Scientist: The target is the uncharacterized protein MTH_1463 from Methanothermobacter thermautotrophicus.

Target sequence: MEVFVMSTSLGDEVIVMQSRSYSCGPAALATVLRNLGVNCTEAELAELAGTDESGTTMYGLIVAATSKGLRARGVKMELNDLRKNHIVFVKYGDTCHYTVIMSMDERNVTLADPALGRITVKREIFSRIFTGNVLVVERPCD

Starting minibinder sequence: HPFNQEMVMESDEELFFRRKASRAYLYLKEIKEGDEETRKEIKKPLRKLLKKFSEEELKKLIKMFQ

Backbone model:
């Protein structure tokens, strides 16, 4: 099996789990691409994005998504603007992370997290770590 | 997989601990599965990460990895 599928019995969505401590970006992108009907491995996206031990830049992820035929852009957003499949940049202390929005309501944010899998975080907690930086990936002909 | 469960994070403290723990797990996996060059590169980042754990958190981490 090419991808360890962690959530088949728990939901409809496949979450690509990061294989390295620094590969959350390409793993998050792989999850979103699968939801858009584009199957790519974390490893392929990491190579395209220039992922290394320092992690992955948003520019690198944009390059990787574009290489796979998707449109991608970095956008500053407020919490209420977040939608399913937005890749969000979060920060706690000096540690940065990419994660993926699955759903949100008035109390909770549910994430397809490359490190933790499917997790739900209280909205107030998420608001304290959300940087406002979002990677939006779309098919060219929406 | 010890970190791929459907979970509700009730506090910042729980979320931050889980994120640090996940990173530590992946570093240890890379050390176990990697070559000697990989082990050399990972030791310093892993030591730096472990310093961010309190004594209570380290006890919890050790228990999770048993």

All structures and effects on binding here are computed predictions, presumably reasonable guesses but not measurements.

Assume His1Ser is introduced in the binder's opening loop. Is binding predicted to drop?

Colleague: Yes, it's predicted to drop sharply. His1 only grazes target Phe4, serine makes no lasting contact, and the binder adopts a different pose. So small a lost contact doesn't explain so large an effect. The starting design remains the baseline.

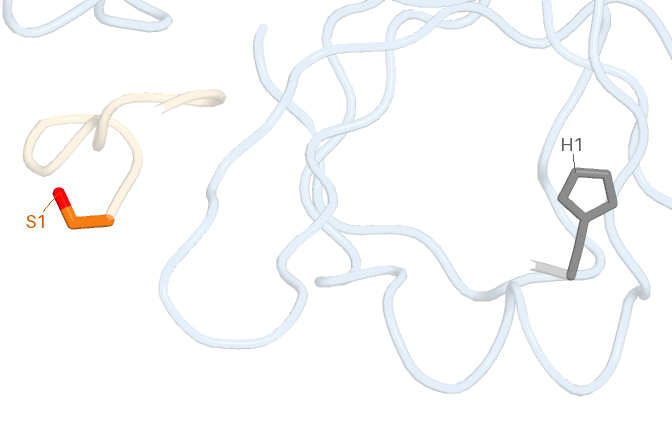
His1Ser, with the old binder laid onto the new pose, the old side chain gray and the new orange; target residues, blue in other close-ups, are too distant to draw. Here and below, any dashes link polar atoms that lie close in one sampled model; the text counts only contacts that most of the models share.

Scientist: Up, down, or flat: predicted binding after Pro45Lys, in the second helix?

Colleague: Up. Proline has no steady contact, while lysine just reaches target Glu53. Binder Glu41 no longer sits near that like charge, and binder Glu30 gains a hydrogen bond to target Ser21. A better charge balance may be the reason. This mutant becomes the baseline.

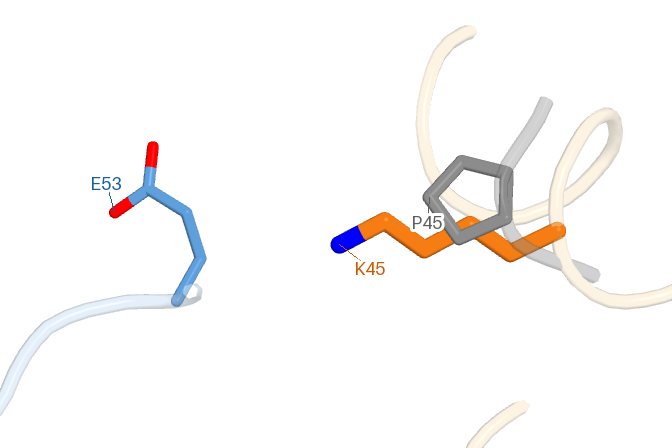
Pro45Lys, with target Glu53.

Scientist: Evaluate Leu15Ile, in the first helix: better binder, worse binder, or equivalent?

Colleague: A worse binder, by prediction. Leucine rests against target Tyr92, whereas isoleucine turns to target Val121 and Ile125. Binder Phe16 and Ser22 also lose their packing with target Ile129 and Ala115, respectively. Branching nearer the backbone may unsettle the helix's fit, so leucine stays.

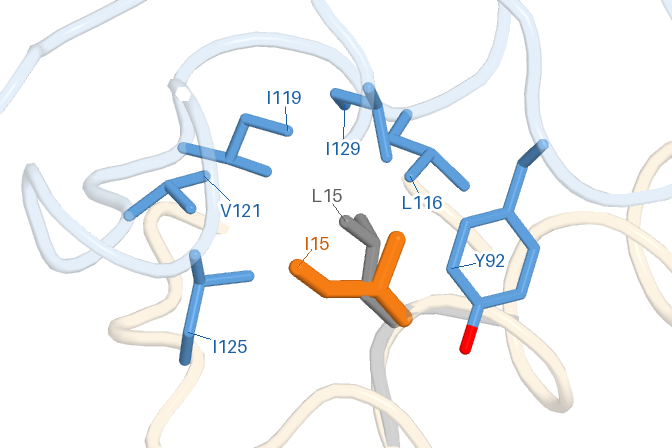
Leu15Ile, with target Tyr92, Val121, Ile125 and Ile129.

Scientist: Relative to the baseline, would Phe3Met in the opening loop be expected to raise or lower binding?

Colleague: Neither; predicted binding is about unchanged. Methionine gives up the ring's contact with target Leu116, and binder Ser22 stops packing against target Ala115. Those contacts seem dispensable here, but with nothing gained, Phe3 stays.

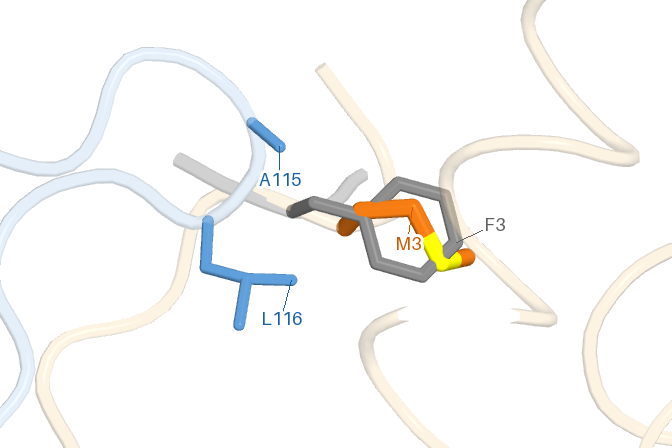
Phe3Met, with target Ala115 and Leu116.

Scientist: Assume His1Asn in the opening loop and Asp12Glu in the first helix come together. Is binding predicted to drop?

Colleague: No, it's predicted to rise. His1 lies against target Met17 in this baseline, and asparagine only brushes it. Glu12 keeps aspartate's packing with target Ile125 and salt bridge to target Arg128. Binder Leu15 gains contact with target Val121, although binder Glu41 again approaches target Glu53. Neither mutation can be credited alone, and both join the baseline.

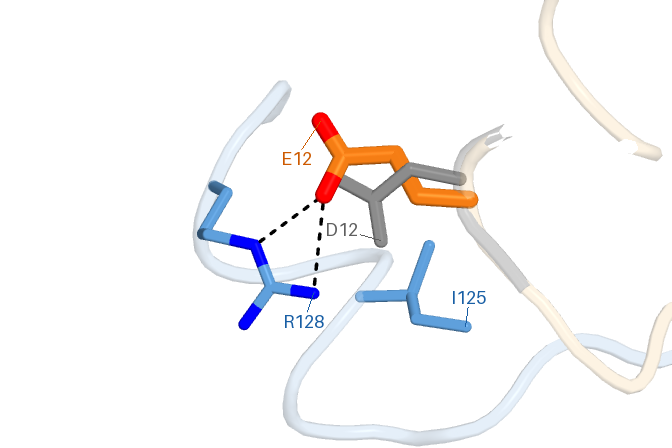
Asp12Glu, with target Ile125 and Arg128.

Scientist: Up, down, or flat: binding after Glu10Phe, in the loop following the binder's strand, plus Leu26Arg in the first helix?

Colleague: Far down, in the prediction. Glu10 only skims target Lys122 and Ile125, but phenylalanine takes over target Ile119 and Val121 from binder Met9 and pairs with target Thr120's backbone. Arg26 trades leucine's packing against target Arg20 and Ser21 for hydrogen bonds to the target backbone at Gln18 and Ala115. Binder Glu6 loses its salt bridge to target Arg118. The strand may have slipped, though either mutation could be responsible. Neither is kept.

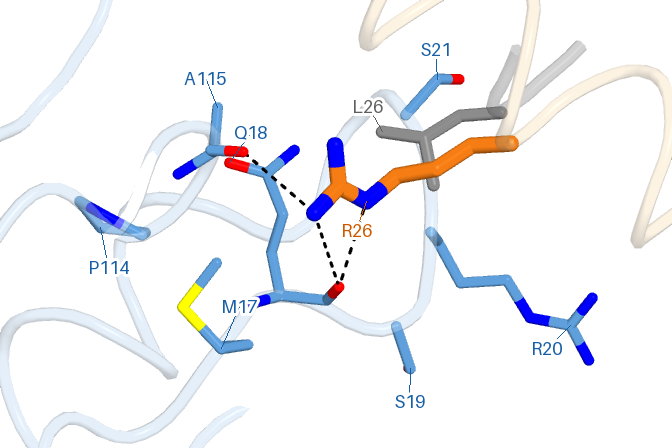
Leu26Arg, with target Gln18, Arg20, Ser21 and Ala115.

Scientist: Evaluate Glu10Asp alone: better, worse, or equivalent?

Colleague: Equivalent, as modelled. Both acids make only glancing contact with target Lys122 and Ile125, so their difference in length seems unimportant. The baseline keeps Glu10.

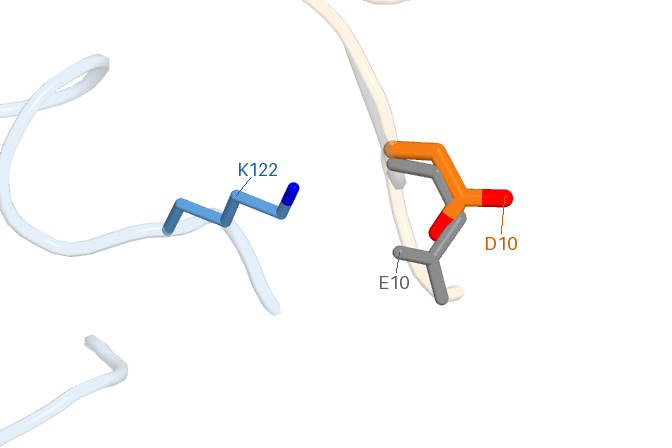
Glu10Asp, with target Lys122.

Scientist: Would Gln5Trp, just before the binder's strand, be expected to raise or lower binding?

Colleague: Lower it, the prediction says. Glutamine lightly touches target Leu116, Gly117 and Arg118, while tryptophan finds no stable partner. The bulky ring may be hard to accommodate, but these faint contacts explain little. Gln5 stays.

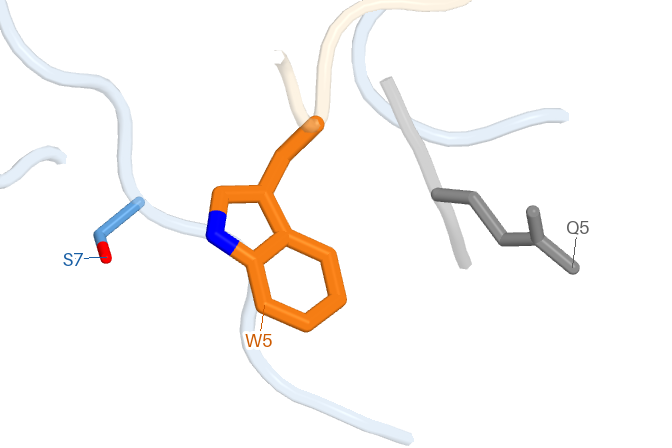
Gln5Trp, with target Ser7 and the old binder laid onto the new pose.

Scientist: Assume Leu26Tyr is introduced in the first helix. Is binding predicted to drop?

Colleague: No, it's predicted to stay level. Tyrosine keeps leucine's contacts with target Gln18, Arg20 and Ser21, adds target Ser19 and Ala115, and hydrogen bonds to the Gln18 backbone. Binder Arg19 switches hydrogen bond partners, and binder Ser22 loses its bond to target Ala115, perhaps offsetting the gains. Leu26 stays.

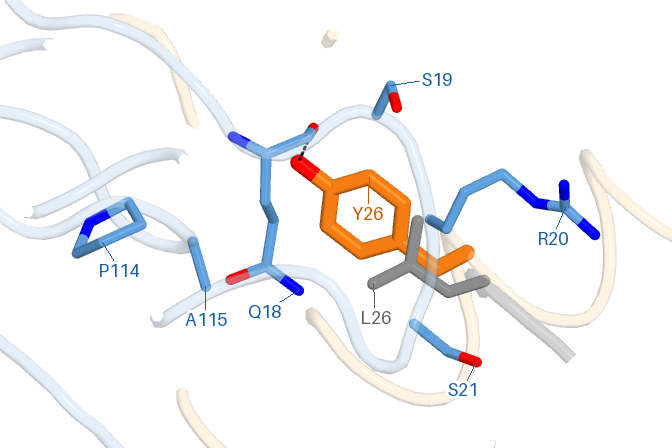
Leu26Tyr, with target Gln18, Ser19, Arg20, Ser21 and Ala115.

Scientist: Up, down, or flat: binding after Arg19Ala, in the first helix?

Colleague: Up, by prediction. Arginine lies against target Tyr92 and His97 and hydrogen bonds to the latter. Alanine keeps only the Tyr92 contact, and binder Arg18 leaves target Leu116, but binder Phe16 now reaches target Gly93. A small side chain may let the helix settle more comfortably. Ala19 enters the baseline.

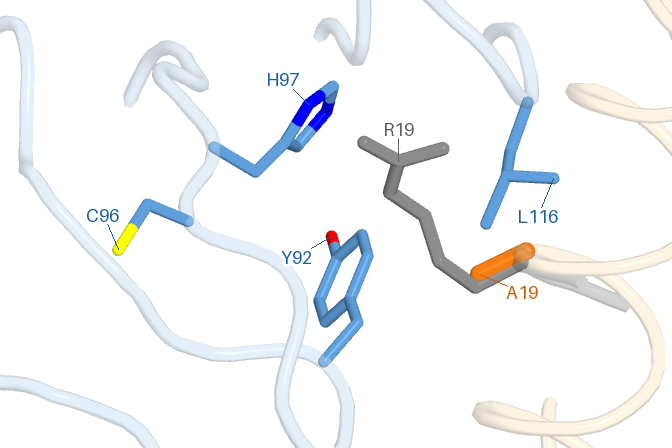
Arg19Ala, with target Tyr92, Cys96, His97 and Leu116.

Scientist: Evaluate Val8His in the strand with Glu12Gln in the first helix: better, worse, or equivalent?

Colleague: Equivalent in predicted binding. Histidine packs against target Thr120, which valine hardly reaches. Glutamine, being neutral, loses the salt bridge to target Arg128. The effects may cancel, or both may be small. Neither mutation is carried forward.

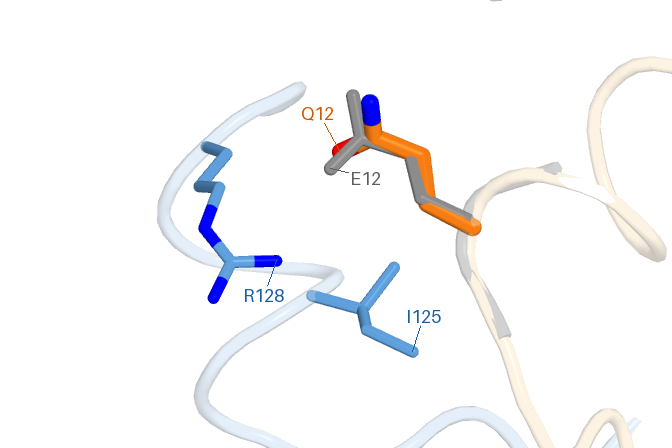
Glu12Gln, with target Ile125 and Arg128.

Scientist: Relative to the baseline, would Glu30Asn, late in the first helix, raise or lower binding?

Colleague: Neither; it's expected to stay about the same. Glutamate forms a salt bridge with target Arg20 and a hydrogen bond to target Ser21's backbone. Asparagine instead leans on Arg20 and bonds to target Ser19's backbone. This target loop seems to accept either polar arrangement. Glu30 stays.

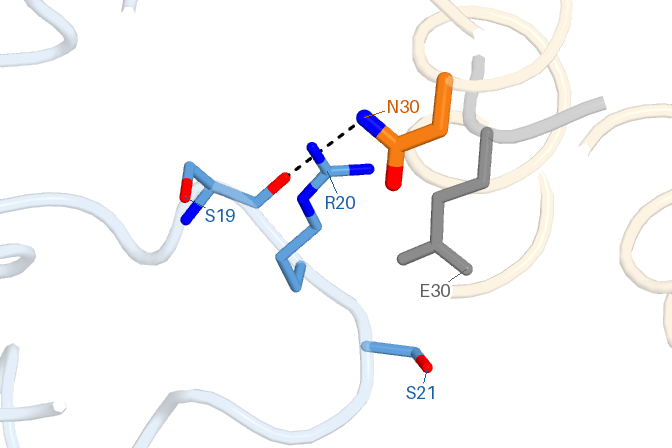
Glu30Asn, with target Ser19, Arg20 and Ser21.

Scientist: Assume Lys29Gln is introduced next door. Is binding predicted to drop?

Colleague: No, it's predicted to hold steady. Lysine's faint contact with target Ser19 disappears, and binder Glu33 gains a salt bridge to target Arg20. The position looks peripheral, and the baseline is unchanged.

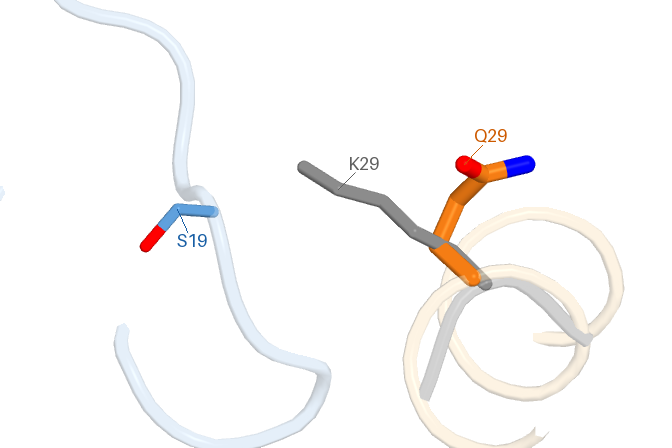
Lys29Gln, with target Ser19.

Scientist: Up, down, or flat: binding after Ala19Phe and Glu30Leu, both in the first helix?

Colleague: Steeply down, as computed. Phenylalanine extends beyond target Tyr92 to His97, Asp113, Ala115 and Leu116, while leucine loses glutamate's salt bridge and hydrogen bond. The strand pairing shifts too: binder Met7 loses its backbone bond to target Arg118, and binder Met9 gains one to target Lys122. Crowding by the ring, lost polar contacts, or both could be responsible. Neither mutation is kept.

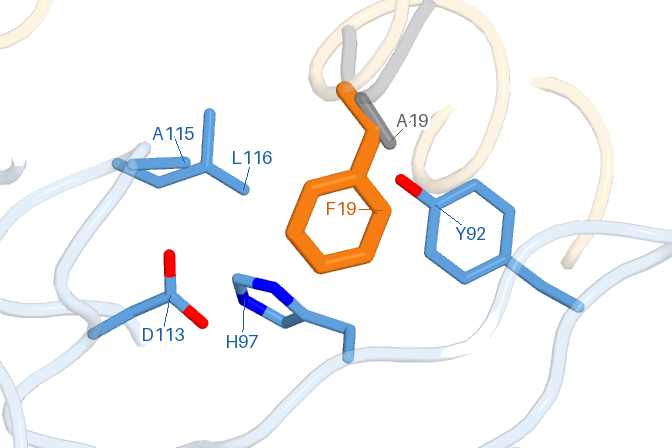
Ala19Phe, with target Tyr92, His97, Asp113, Ala115 and Leu116.

Scientist: Evaluate Ser22Ile, midway along that helix: better, worse, or equivalent?

Colleague: A worse binder, as modelled. Both residues touch target Ala115, but isoleucine lacks the hydroxyl for serine's hydrogen bond to its backbone. Binder Phe3 and Leu15 also lose target Leu116 and Val121, respectively. Since the Leu26Tyr mutant tolerates losing that same bond, added bulk may matter too. Ser22 stays.

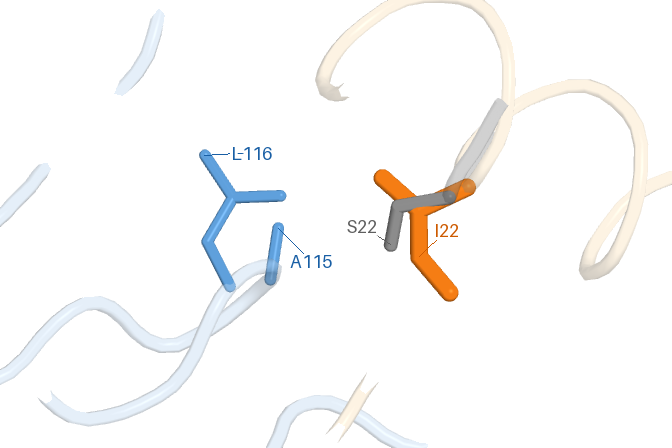
Ser22Ile, with target Ala115 and Leu116.

Scientist: Would Met9His, in the strand, be expected to raise or lower binding?

Colleague: It's expected to lower it. Methionine covers target Ile119 and Val121 while its backbone pairs with target Thr120. Histidine exchanges all that for a hydrogen bond to target Asn108. A flexible, nonpolar chain probably suits this hydrophobic patch better, and Met9 stays.

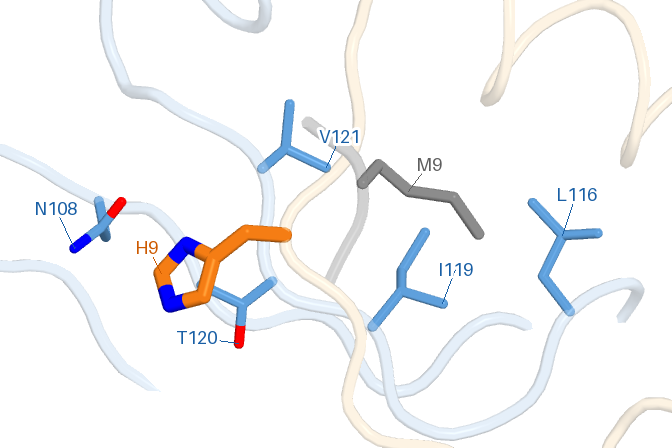
Met9His, with target Asn108, Ile119, Thr120 and Val121.

Scientist: Assume Asn4Val in the opening loop is combined with Met9Trp in the strand. Is binding predicted to drop?

Colleague: Yes, a large drop is predicted. Valine loses asparagine's contact with target Met17. Tryptophan merely brushes target Asn108 and Thr120, without methionine's packing or backbone bond, and binder Glu6 lets go of target Arg118. The ring may be too large, but its effect can't be separated from valine's. The baseline stands.

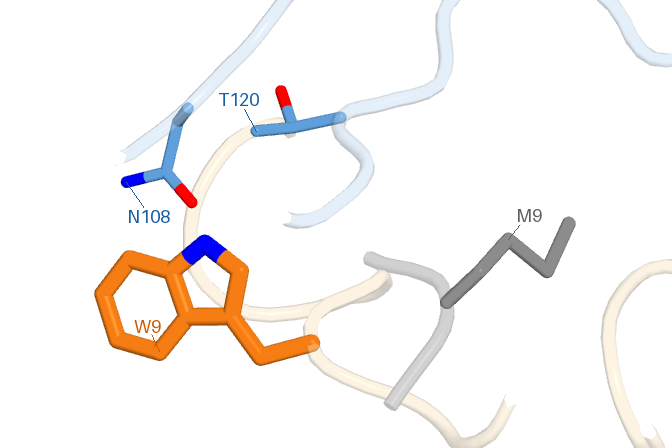
Met9Trp, with target Asn108 and Thr120 and the old binder laid onto the new pose.

Scientist: Up, down, or flat: binding after Glu6Tyr, in the strand?

Colleague: Flat, by prediction. Tyrosine still lies along target Arg118 but replaces the salt bridge with packing and a hydrogen bond at target Thr120. That looks like an even trade, and Glu6 stays.

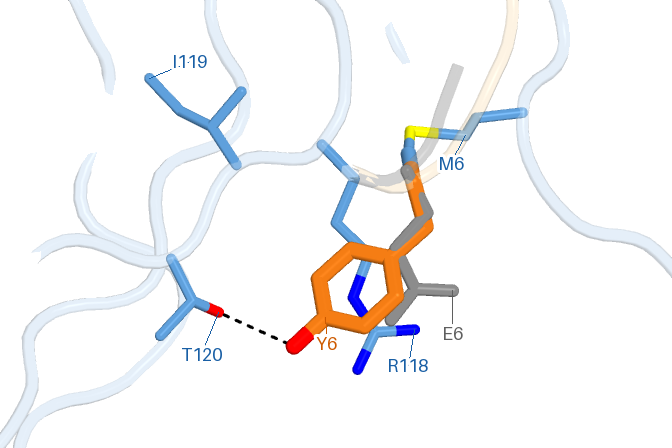
Glu6Tyr, with target Met6, Arg118, Ile119 and Thr120.

Scientist: Evaluate Glu41Tyr, in the second helix: better, worse, or equivalent?

Colleague: Equivalent, as computed. Glutamate scarcely meets target Glu53, whereas tyrosine rests against it. Removing a like charge might seem helpful, but any repulsion here may already be weak. Glu41 stays.

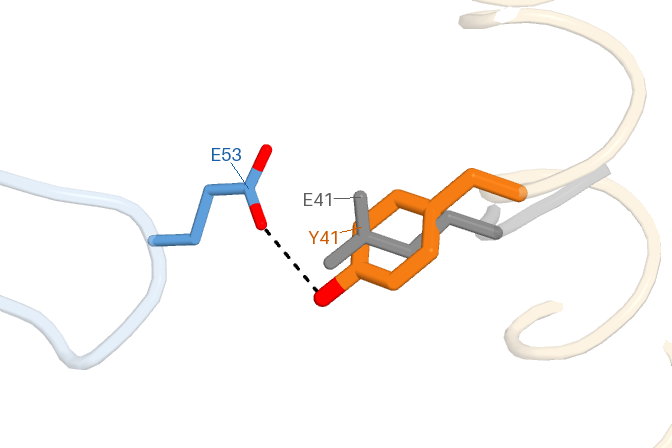
Glu41Tyr, with target Glu53.

Scientist: Which design comes out best overall?

Colleague: The one carrying His1Asn, Asp12Glu, Arg19Ala and Pro45Lys. It's predicted to bind far better than the start, and its interface is modelled with confidence.

Final sequence: NPFNQEMVMESEEELFFRAKASRAYLYLKEIKEGDEETRKEIKKKLRKLLKKFSEEELKKLIKMFQ

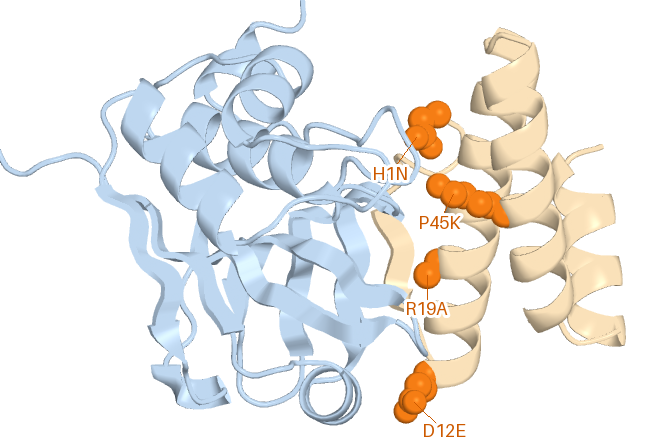
The whole final complex, with the target pale blue, the binder pale orange and the side chains that differ from the start as orange spheres.

Scientist: What does this target want from a binder?

Colleague: The predictions favor a binder strand whose Met7 and Met9 pair with the target backbone at Arg118 and Thr120, with Met9's flexible, nonpolar side chain over target Ile119 and Val121. Along the binder's first helix, they favor hydrophobic Leu15 and Phe16 and a small Ala19 around target Tyr92, then a small, polar Ser22 beside target Ala115.

Farther along, binder position 26 takes leucine or tyrosine, and position 30 glutamate or asparagine, against the target loop from Gln18 to Ser21. Lysine is favored over proline at binder position 45, near target Glu53. Binder Glu6, Glu12 and Lys52 form salt bridges with target Arg118, Arg128 and Asp94, respectively, though mutants lacking either of the first two hold level while gaining other contacts.

The predictions argue against serine at binder position 1, tryptophan at 5, histidine at 9 and isoleucine at 15 or 22. Large aromatics at 9, 10 or 19 are also suspect, though they appear only in double mutants. Extra contacts at one position seem a poor bargain when they disturb the strand pairing or the seating of the helix.